# Changing a minibinder against GlcR, residue by residue

The target was GlcR, a helix-turn-helix transcriptional repressor from Actinomycetes; the sequence used may represent just one domain. The site comprised several largely hydrophobic beta strands and the helices and loops around them.

Target sequence: MVITHAIPIAGRLSGNPHIALQILGGRVRGLTQAAVGQSTVEAASRLRPDIAFVGANGIHATFGLSTPDPEEAAVKAAFVTSARRVVVLADSSKLDAETLVQFAALKDVDTVITDHEPSEELSAALAEAGVDVVIA

Starting minibinder, 64 residues with five strands: MKFGYVIKIEDEGEIFYLVIYLDEDGEIEVEVVDKEELEKLKKNFKKVVIDSSNKNPTVMVTPS

Predicted starting complex, target first:
């Protein structure tokens, strides 16, 4: 089963007979084409998925995981809190970056998958937090 | 497409693969493919993580 609040992801999977799809609804934010708002957060918080795949706009040694929009941050935070395992997918342009809103601490993440080795400071912080780093 | 995370799923005795990856624009994409399609996709990845720890896991996905 796949659970998402993102319209493009839901649209791609909706015609596939081999996967169950659950859409978390709410007010669709045009920039991300994903649902946000309290109803979206509450729906995510009632779930206990095995794995969450989460994007981030910043991965920083002290500020943790961040995104620019408070409403997107709230939904991402609910996904991180609800899931049994958390995997972050982010390219190296997001490493050592900070954006407006923290949505998770590094310790809340199990794995970061990226395309370049993080800085020494960020690598040390990820290791201390128990985060597995996969370099593609 | 730089790297992928692959989860084996089963539907009515048939095996499929849920593929989560970053596309060329840095957006998180999700596909369900058969084994033949998976082998073609793997040629485009520099590294693949294969996860078979759970049978038919529930997966949540956010955009990038």
């Amino acid at each position: 089963m796949v659970i998402t609040h993102a319209i493009p992801i839901a649209g791609r999977l909706s015609g596939n007979p081999h996967i169950a799809l659950q859409i978390l609804g709410g007010r669709v934010r045009g920039l991300t084409q994903a649902a946000v708002g309290q109803s979206t957060v509450e729906a995510a918080s009632r779930l206990r998925p095995d794995i969450a795949f989460v994007g981030a706009n910043g991965i920083h040694a002290t500020f943790g995981l961040s995104t620019p929009d408070p409403e997107e941050a709230a939904v991402k935070a609910a996904f991180v809190t609800s899931a049994r395992r958390v995997v972050v997918l982010a390219d190296s342009s997001k490493l050592d970056a900070e954006t407006l809103v923290q949505f998770a601490a590094l310790k809340d993440v199990d794995t970061v998958i990226t395309d370049h080795e993080p800085s020494e400071e960020l690598s040390a912080a990820l290791a201390e937090a128990g985060v597995d780093v996969v370099i593609a | 497409m730089k790297f992928g995370y692959v989860i084996k799923i089963e539907d009515e005795g048939e095996i499929f693969y849920l593929v989560i990856y970053l596309d060329e624009d840095g957006e998180i994409e999700v596909e369900v493919v058969d084994k033949e399609e998976l082998e073609k996709l793997k040629k485009n990845f520099k590294k693949v993580v294969i996860d078979s720890s759970n049978k038919n896991p529930t997966v949540m996905v956010t955009p990038s």

All structures and binding effects described here were predicted by computation, and none was measured.

## Y5L and S53V

Binder Tyr5, in strand 1, lay against target Phe53, Val87 and Ile113 and hydrogen-bonded to Arg85, which the binder's loop residue Ser53 only grazed. The double mutant ranked about level with the starting design, which remained the current lead. Leu5 touched target Phe53 and Leu89, while Val53 had no steady partner. Leucine may have preserved enough hydrophobic contact to offset the missing hydrogen bond.

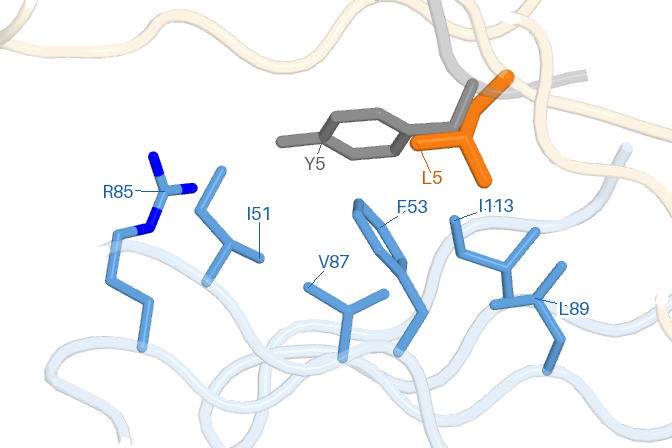
Y5L, with the old side chain gray, the new one orange, and target residues including Phe53, Arg85 and Leu89 blue. Throughout, dashed lines are the polar contacts of just the one model drawn; the text goes by what most predictions agree on, which may be fewer bonds.

## E14M

In binder strand 2, Glu14 made only glancing contact with target His18. Methionine left predicted binding essentially unchanged. It did settle against the histidine ring, but that extra contact with a target loop apparently added little.

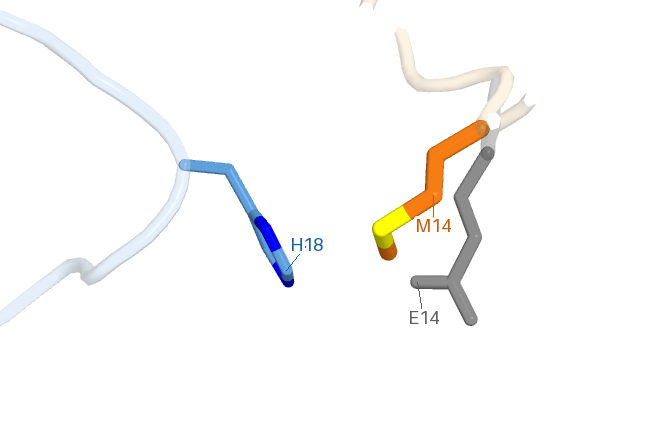
E14M beside target His18.

## E31D

Glu31, in binder strand 3, rested against target Arg12 and formed a salt bridge with it. Shortening it made no appreciable difference to the ranking. Asp31 merely brushed target Arg12 and Leu13. The bridge seemed dispensable, perhaps because binder Glu29 also paired with that arginine.

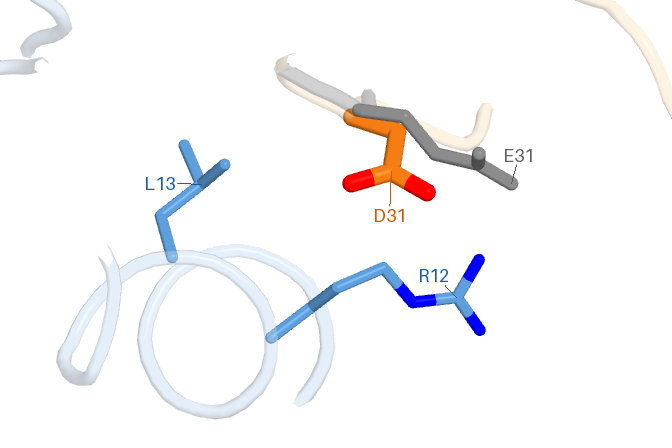
E31D near target Arg12 and Leu13.

## I9V

The binder's Ile9, in strand 1, sat just within reach of target His18 and Ile19. Predicted affinity was about the same with valine. The smaller residue made no lasting target contact, and there had probably been little to lose.

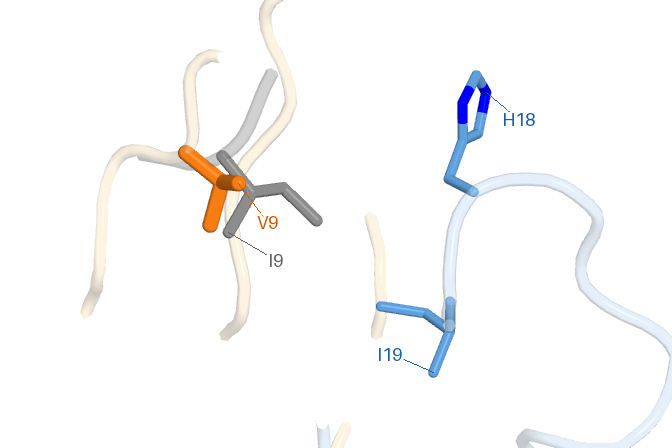
I9V with target His18 and Ile19.

## F3S and L22Y

Binder Phe3, in strand 1, covered target Leu89, Ile113, Thr114, Asp115 and Ala136. Nearby, Leu22 in strand 2 met target Leu89, Ala90 and Asp91. Together the changes were predicted to impair binding.

Tyr22 kept the leucine's partners and added a hydrogen bond to the backbone of target Asp115, but Ser3 hardly reached the patch phenylalanine had covered. Losing that large nonpolar ring was the likelier cause, although neither change was tested alone.

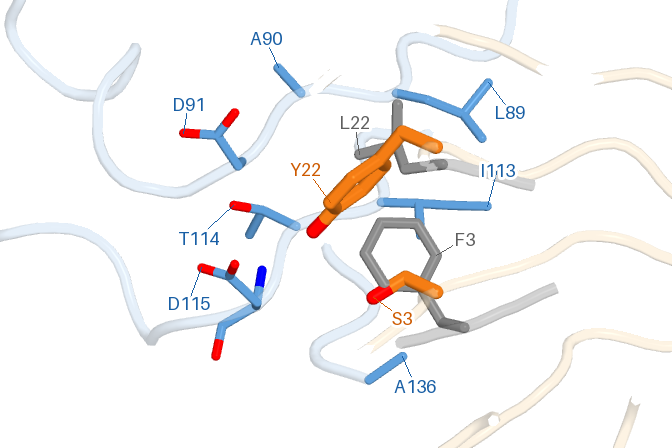
F3S and L22Y among target Leu89, Asp91, Ile113 and Asp115.

## D51S and V59I

Asp51, in binder strand 4, formed a salt bridge with target Arg85. Val59, in strand 5, paired its backbone with target Met1 and Ile3 and touched Phe53. This mutant ranked alongside the current lead.

Ile59 retained those interactions and also reached target Val2. Ser51 lost the bridge, and binder Tyr5 lost its hydrogen bond to Arg85. Either these polar links mattered little or the larger isoleucine compensated.

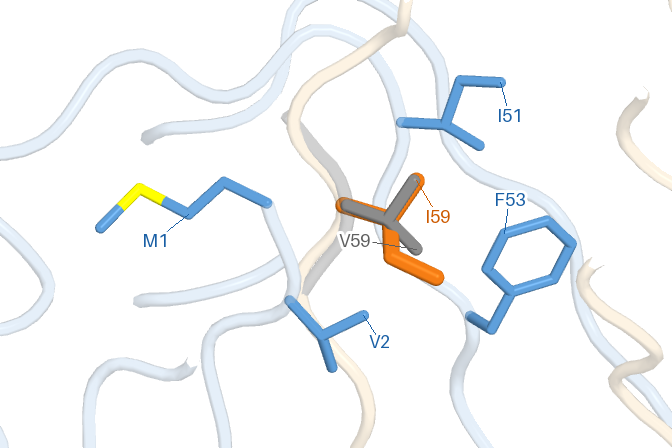
V59I beside target Met1, Val2, Ile51 and Phe53.

## F16L and V61Q

Binder Phe16, in strand 2, leaned on target His18. Val61, in strand 5, contacted target Ile9 and Phe53 while its backbone bonded to Ile3 and Thr4. Predicted binding was weaker with the two changes.

Leu16 still touched His18. Gln61 kept the backbone bonds and added a side-chain hydrogen bond to Thr4, but gave up both hydrophobic contacts. A polar amide was probably a poor match for that greasy surface.

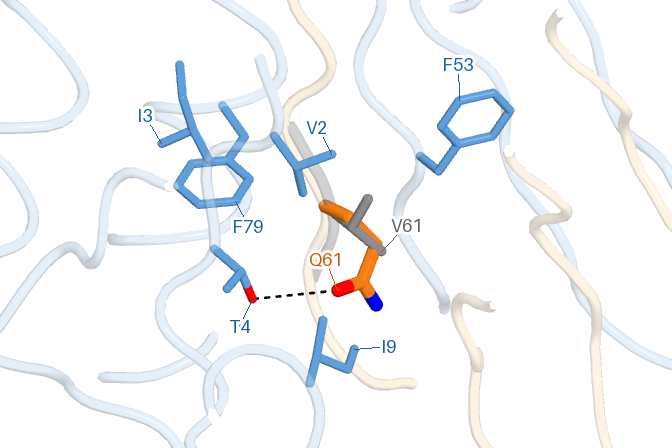
V61Q among target Ile3, Thr4, Ile9 and Phe53.

## E31S

This change removed the charge from binder Glu31, a salt-bridge partner of target Arg12. The ranking held roughly steady. Like aspartate, serine only skimmed target Arg12 and Leu13, suggesting that neither length nor negative charge was needed here.

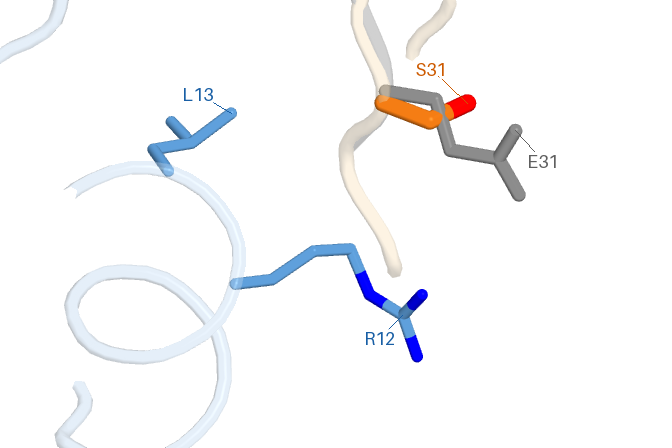
E31S near target Arg12 and Leu13.

## F16L and P63T

The change at binder Phe16, next to target His18, was now paired with one at Pro63, a tail residue touching target His5, Ala6 and Ala34. No clear shift in affinity was predicted.

Leu16 again kept its contact. Thr63 hydrogen-bonded through its backbone to target His5 and Gly55, and through its side chain to Glu72, possibly an even trade for proline's packing. The tolerance of F16L here pointed toward V61Q as the earlier liability.

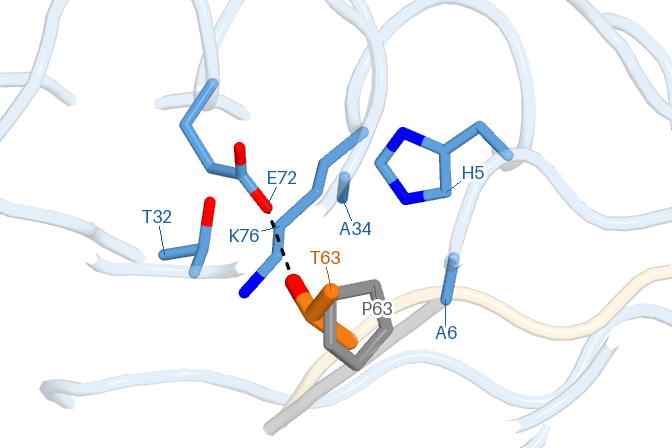
P63T with target His5, Ala6, Ala34 and Glu72.

## M60V

Binder Met60, in strand 5, paired its backbone with target Ile51 and Phe53. Its side chain extended among target Ile3, Ala44, Leu47, Pro49, Ala52 and Phe79. Valine was predicted to improve binding, and this mutant became the current lead.

Val60 kept the backbone pairing and most of the pocket, though it no longer reached Ala44 or Leu47. Binder Tyr5 and Val59 also gained contact with target Ile51. Beta-branched valine favors strand geometry and has less flexibility to lose than methionine, which may have outweighed its shorter reach.

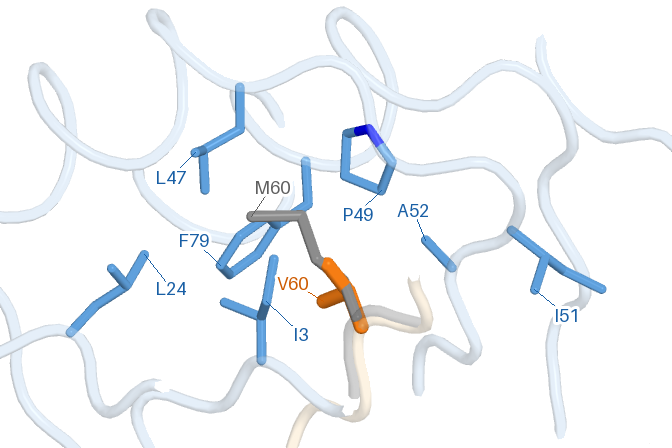
M60V among target Ile3, Leu47, Pro49, Ala52 and Phe79.

## L22W

With M60V in place, binder Leu22 touched target Leu89 and Ala90. The tryptophan mutant ranked about the same and was not carried forward. Its ring kept both partners and extended to target Ile113, so the position appeared to accommodate bulk without rewarding it.

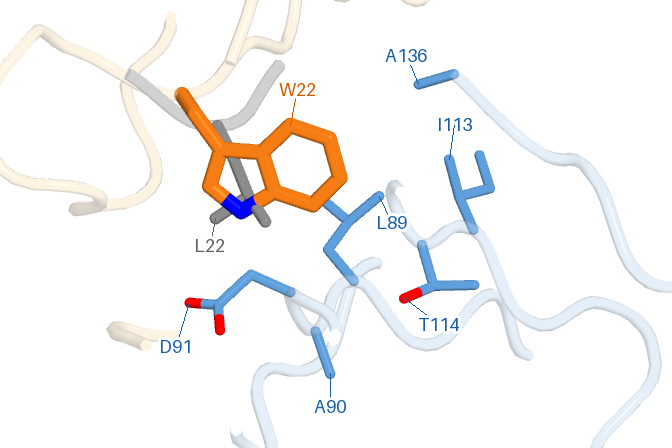
L22W beside target Leu89, Ala90 and Ile113.

## Y5F

In the current lead, binder Tyr5 contacted target Ile51 and Phe53 and hydrogen-bonded to Arg85. Removing its hydroxyl was expected to reduce affinity.

Phe5 touched target Phe53 and Ile113, without the Arg85 bond or the Ile51 contact. Those losses may have contributed, but earlier double mutants, including the one with Leu5, had shed the same bond without penalty. Its value probably depended on the surrounding residues.

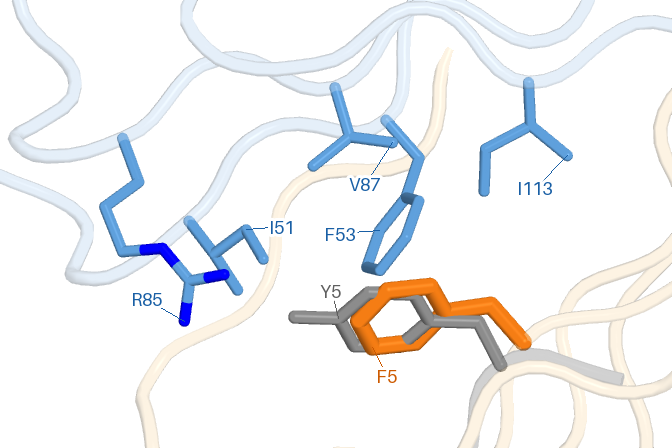
Y5F with target Ile51, Phe53, Arg85 and Ile113.

## P57E

Binder Pro57, in the loop entering strand 5, sat against target Asp50 and shared a backbone hydrogen bond with target Met1. Glutamate was predicted to destabilize the complex. Both contacts survived, but Glu57 brought a negative charge close to Asp50. Repulsion was a plausible cause, perhaps compounded by the loss of proline's rigidity.

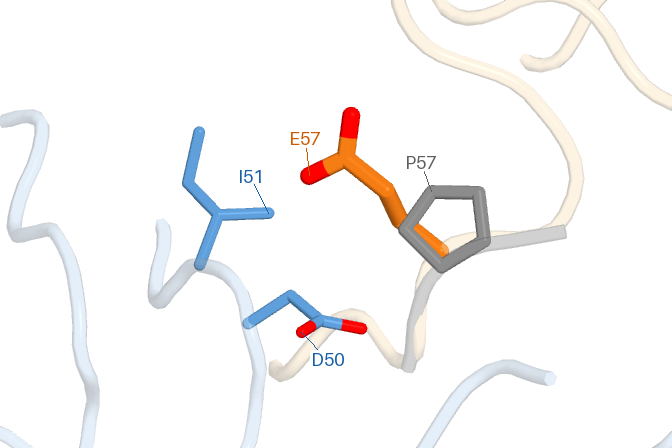
P57E next to target Asp50 and Ile51.

## V30A and T62S

Val30, in binder strand 3, touched Leu13 on a target helix. Thr62, ending strand 5, hydrogen-bonded to the backbone of target Phe53 and Gly55 and lay against Val54 and Phe79. Predicted binding was stronger, and both changes joined M60V in the current lead.

Ala30 now contacted target Ile9. Ser62 paired its backbone with Phe53 and Gly55, added hydrogen bonds to target His5 and Lys76, and stayed against Phe79. Serine may have let the strand end settle into a better bonding position, while alanine may have eased the fit against the helix. Their separate contributions remained unknown.

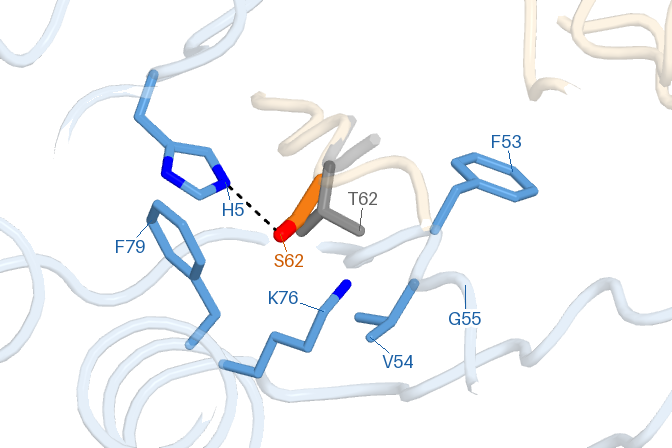
T62S among target His5, Phe53, Gly55, Lys76 and Phe79.

## P63H

Binder Pro63 now rested on target Ala6 and Ile9, with its backbone hydrogen-bonded to Lys76. The histidine mutant ranked worse.

His63 instead met target Thr32, Ala34, Glu72 and Lys76 and made a backbone bond with Gly55. Farther away, binder Met1 lost its hold on target Ile113, Thor114 and Asp115. Since threonine had been tolerated in an earlier background, the bulky ring redirecting the tail seemed a likelier cause than a strict need for proline.

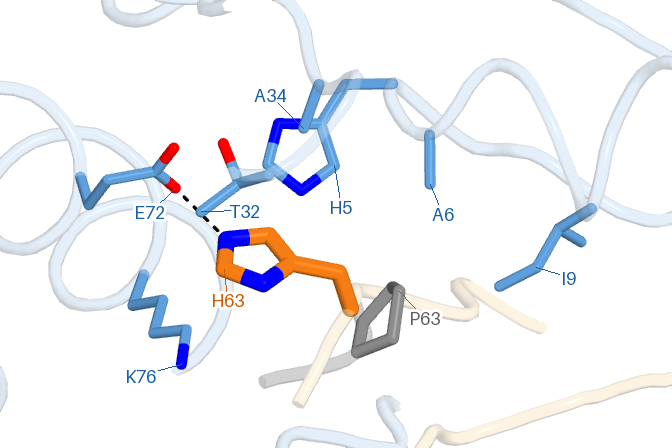
P63H with target Ala6, Ile9, Thr32, Glu72 and Lys76.

## V60M and V61I

Binder Val60 faced target Ile3, Pro49, Ala52 and Phe79, while Val61, on the other face of the strand, touched target Ile9. Changing both left predicted affinity about where it was, and the current lead stayed.

The backbone bonds persisted, Met60 reached target Leu47, and Ile61 added target Val2. Given valine's earlier advantage at position 60, isoleucine might have offset a cost from methionine, but it was never tested alone.

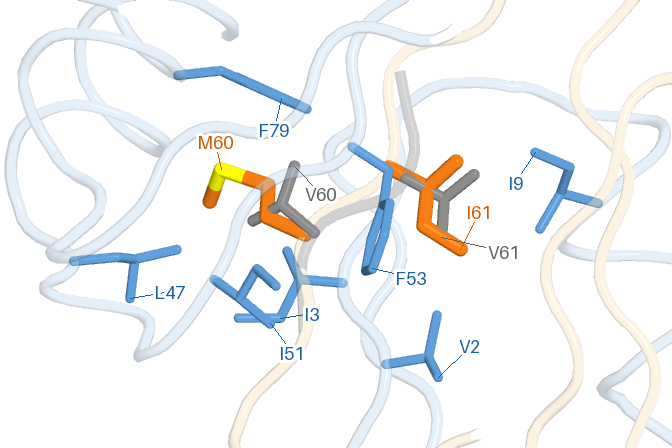
V60M and V61I among target Val2, Ile3, Ile9, Leu47 and Phe79.

## D11S and V60M

Binder Asp11, in strand 1, touched and hydrogen-bonded to target His18, and Val60 occupied the pocket by target Ile3 and Phe79. This pair ranked far worse than the current lead.

Ser11 kept both interactions with His18, and Met60 regained target Ala44 and Leu47. Elsewhere, binder Met1 lost its target contacts while Phe3 gained some. The contacts did not explain so large a drop, which could have come from either change or their combination.

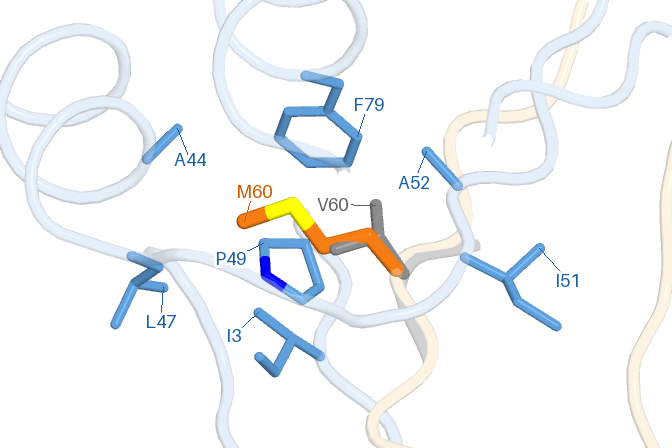
V60M with target Ile3, Ala44, Leu47 and Phe79.

## The final design: V30A, M60V and T62S

The best design carried V30A, M60V and T62S. It ranked far better than the start, and its interface was predicted with confidence.

Final sequence: MKFGYVIKIEDEGEIFYLVIYLDEDGEIEAEVVDKEELEKLKKNFKKVVIDSSNKNPTVVVSPS

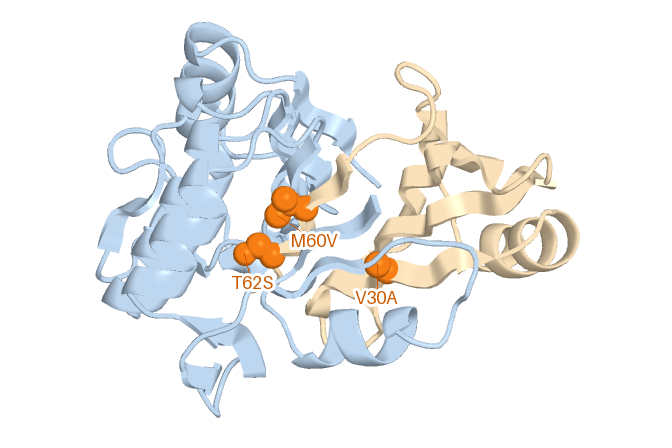
The final complex, with the target pale blue, the binder pale orange, and side chains that differ from the start as orange spheres.

## What this target wanted from a binder

The predictions favored a binder strand, residues 58 to 62, hydrogen-bonded between two target segments, Met1 to Thr4 and Asp50 to Gly55. Compact hydrophobic side chains suited its middle: valine was preferred at 60, and valine or isoleucine was accommodated at 59 and 61. Small residues at 62 and 30, serine and alanine, were favored as a pair.

Beyond that strand, the models favored keeping binder Phe3 over the patch around target Ile113, Tyr5 between target Phe53 and Arg85, and probably Asp11 beside target His18. Binder position 22 accepted leucine or tryptophan, while 9, 14 and 31 were indifferent to the changes tried.

The predictions argued against an acidic residue at binder position 57, histidine at 63 and phenylalanine at 5. Less directly, they disfavored polar replacements at 3 and 61, and serine at 11 combined with methionine at 60 fared especially badly. Extra contacts alone were a poor guide, as every retained change made a side chain smaller.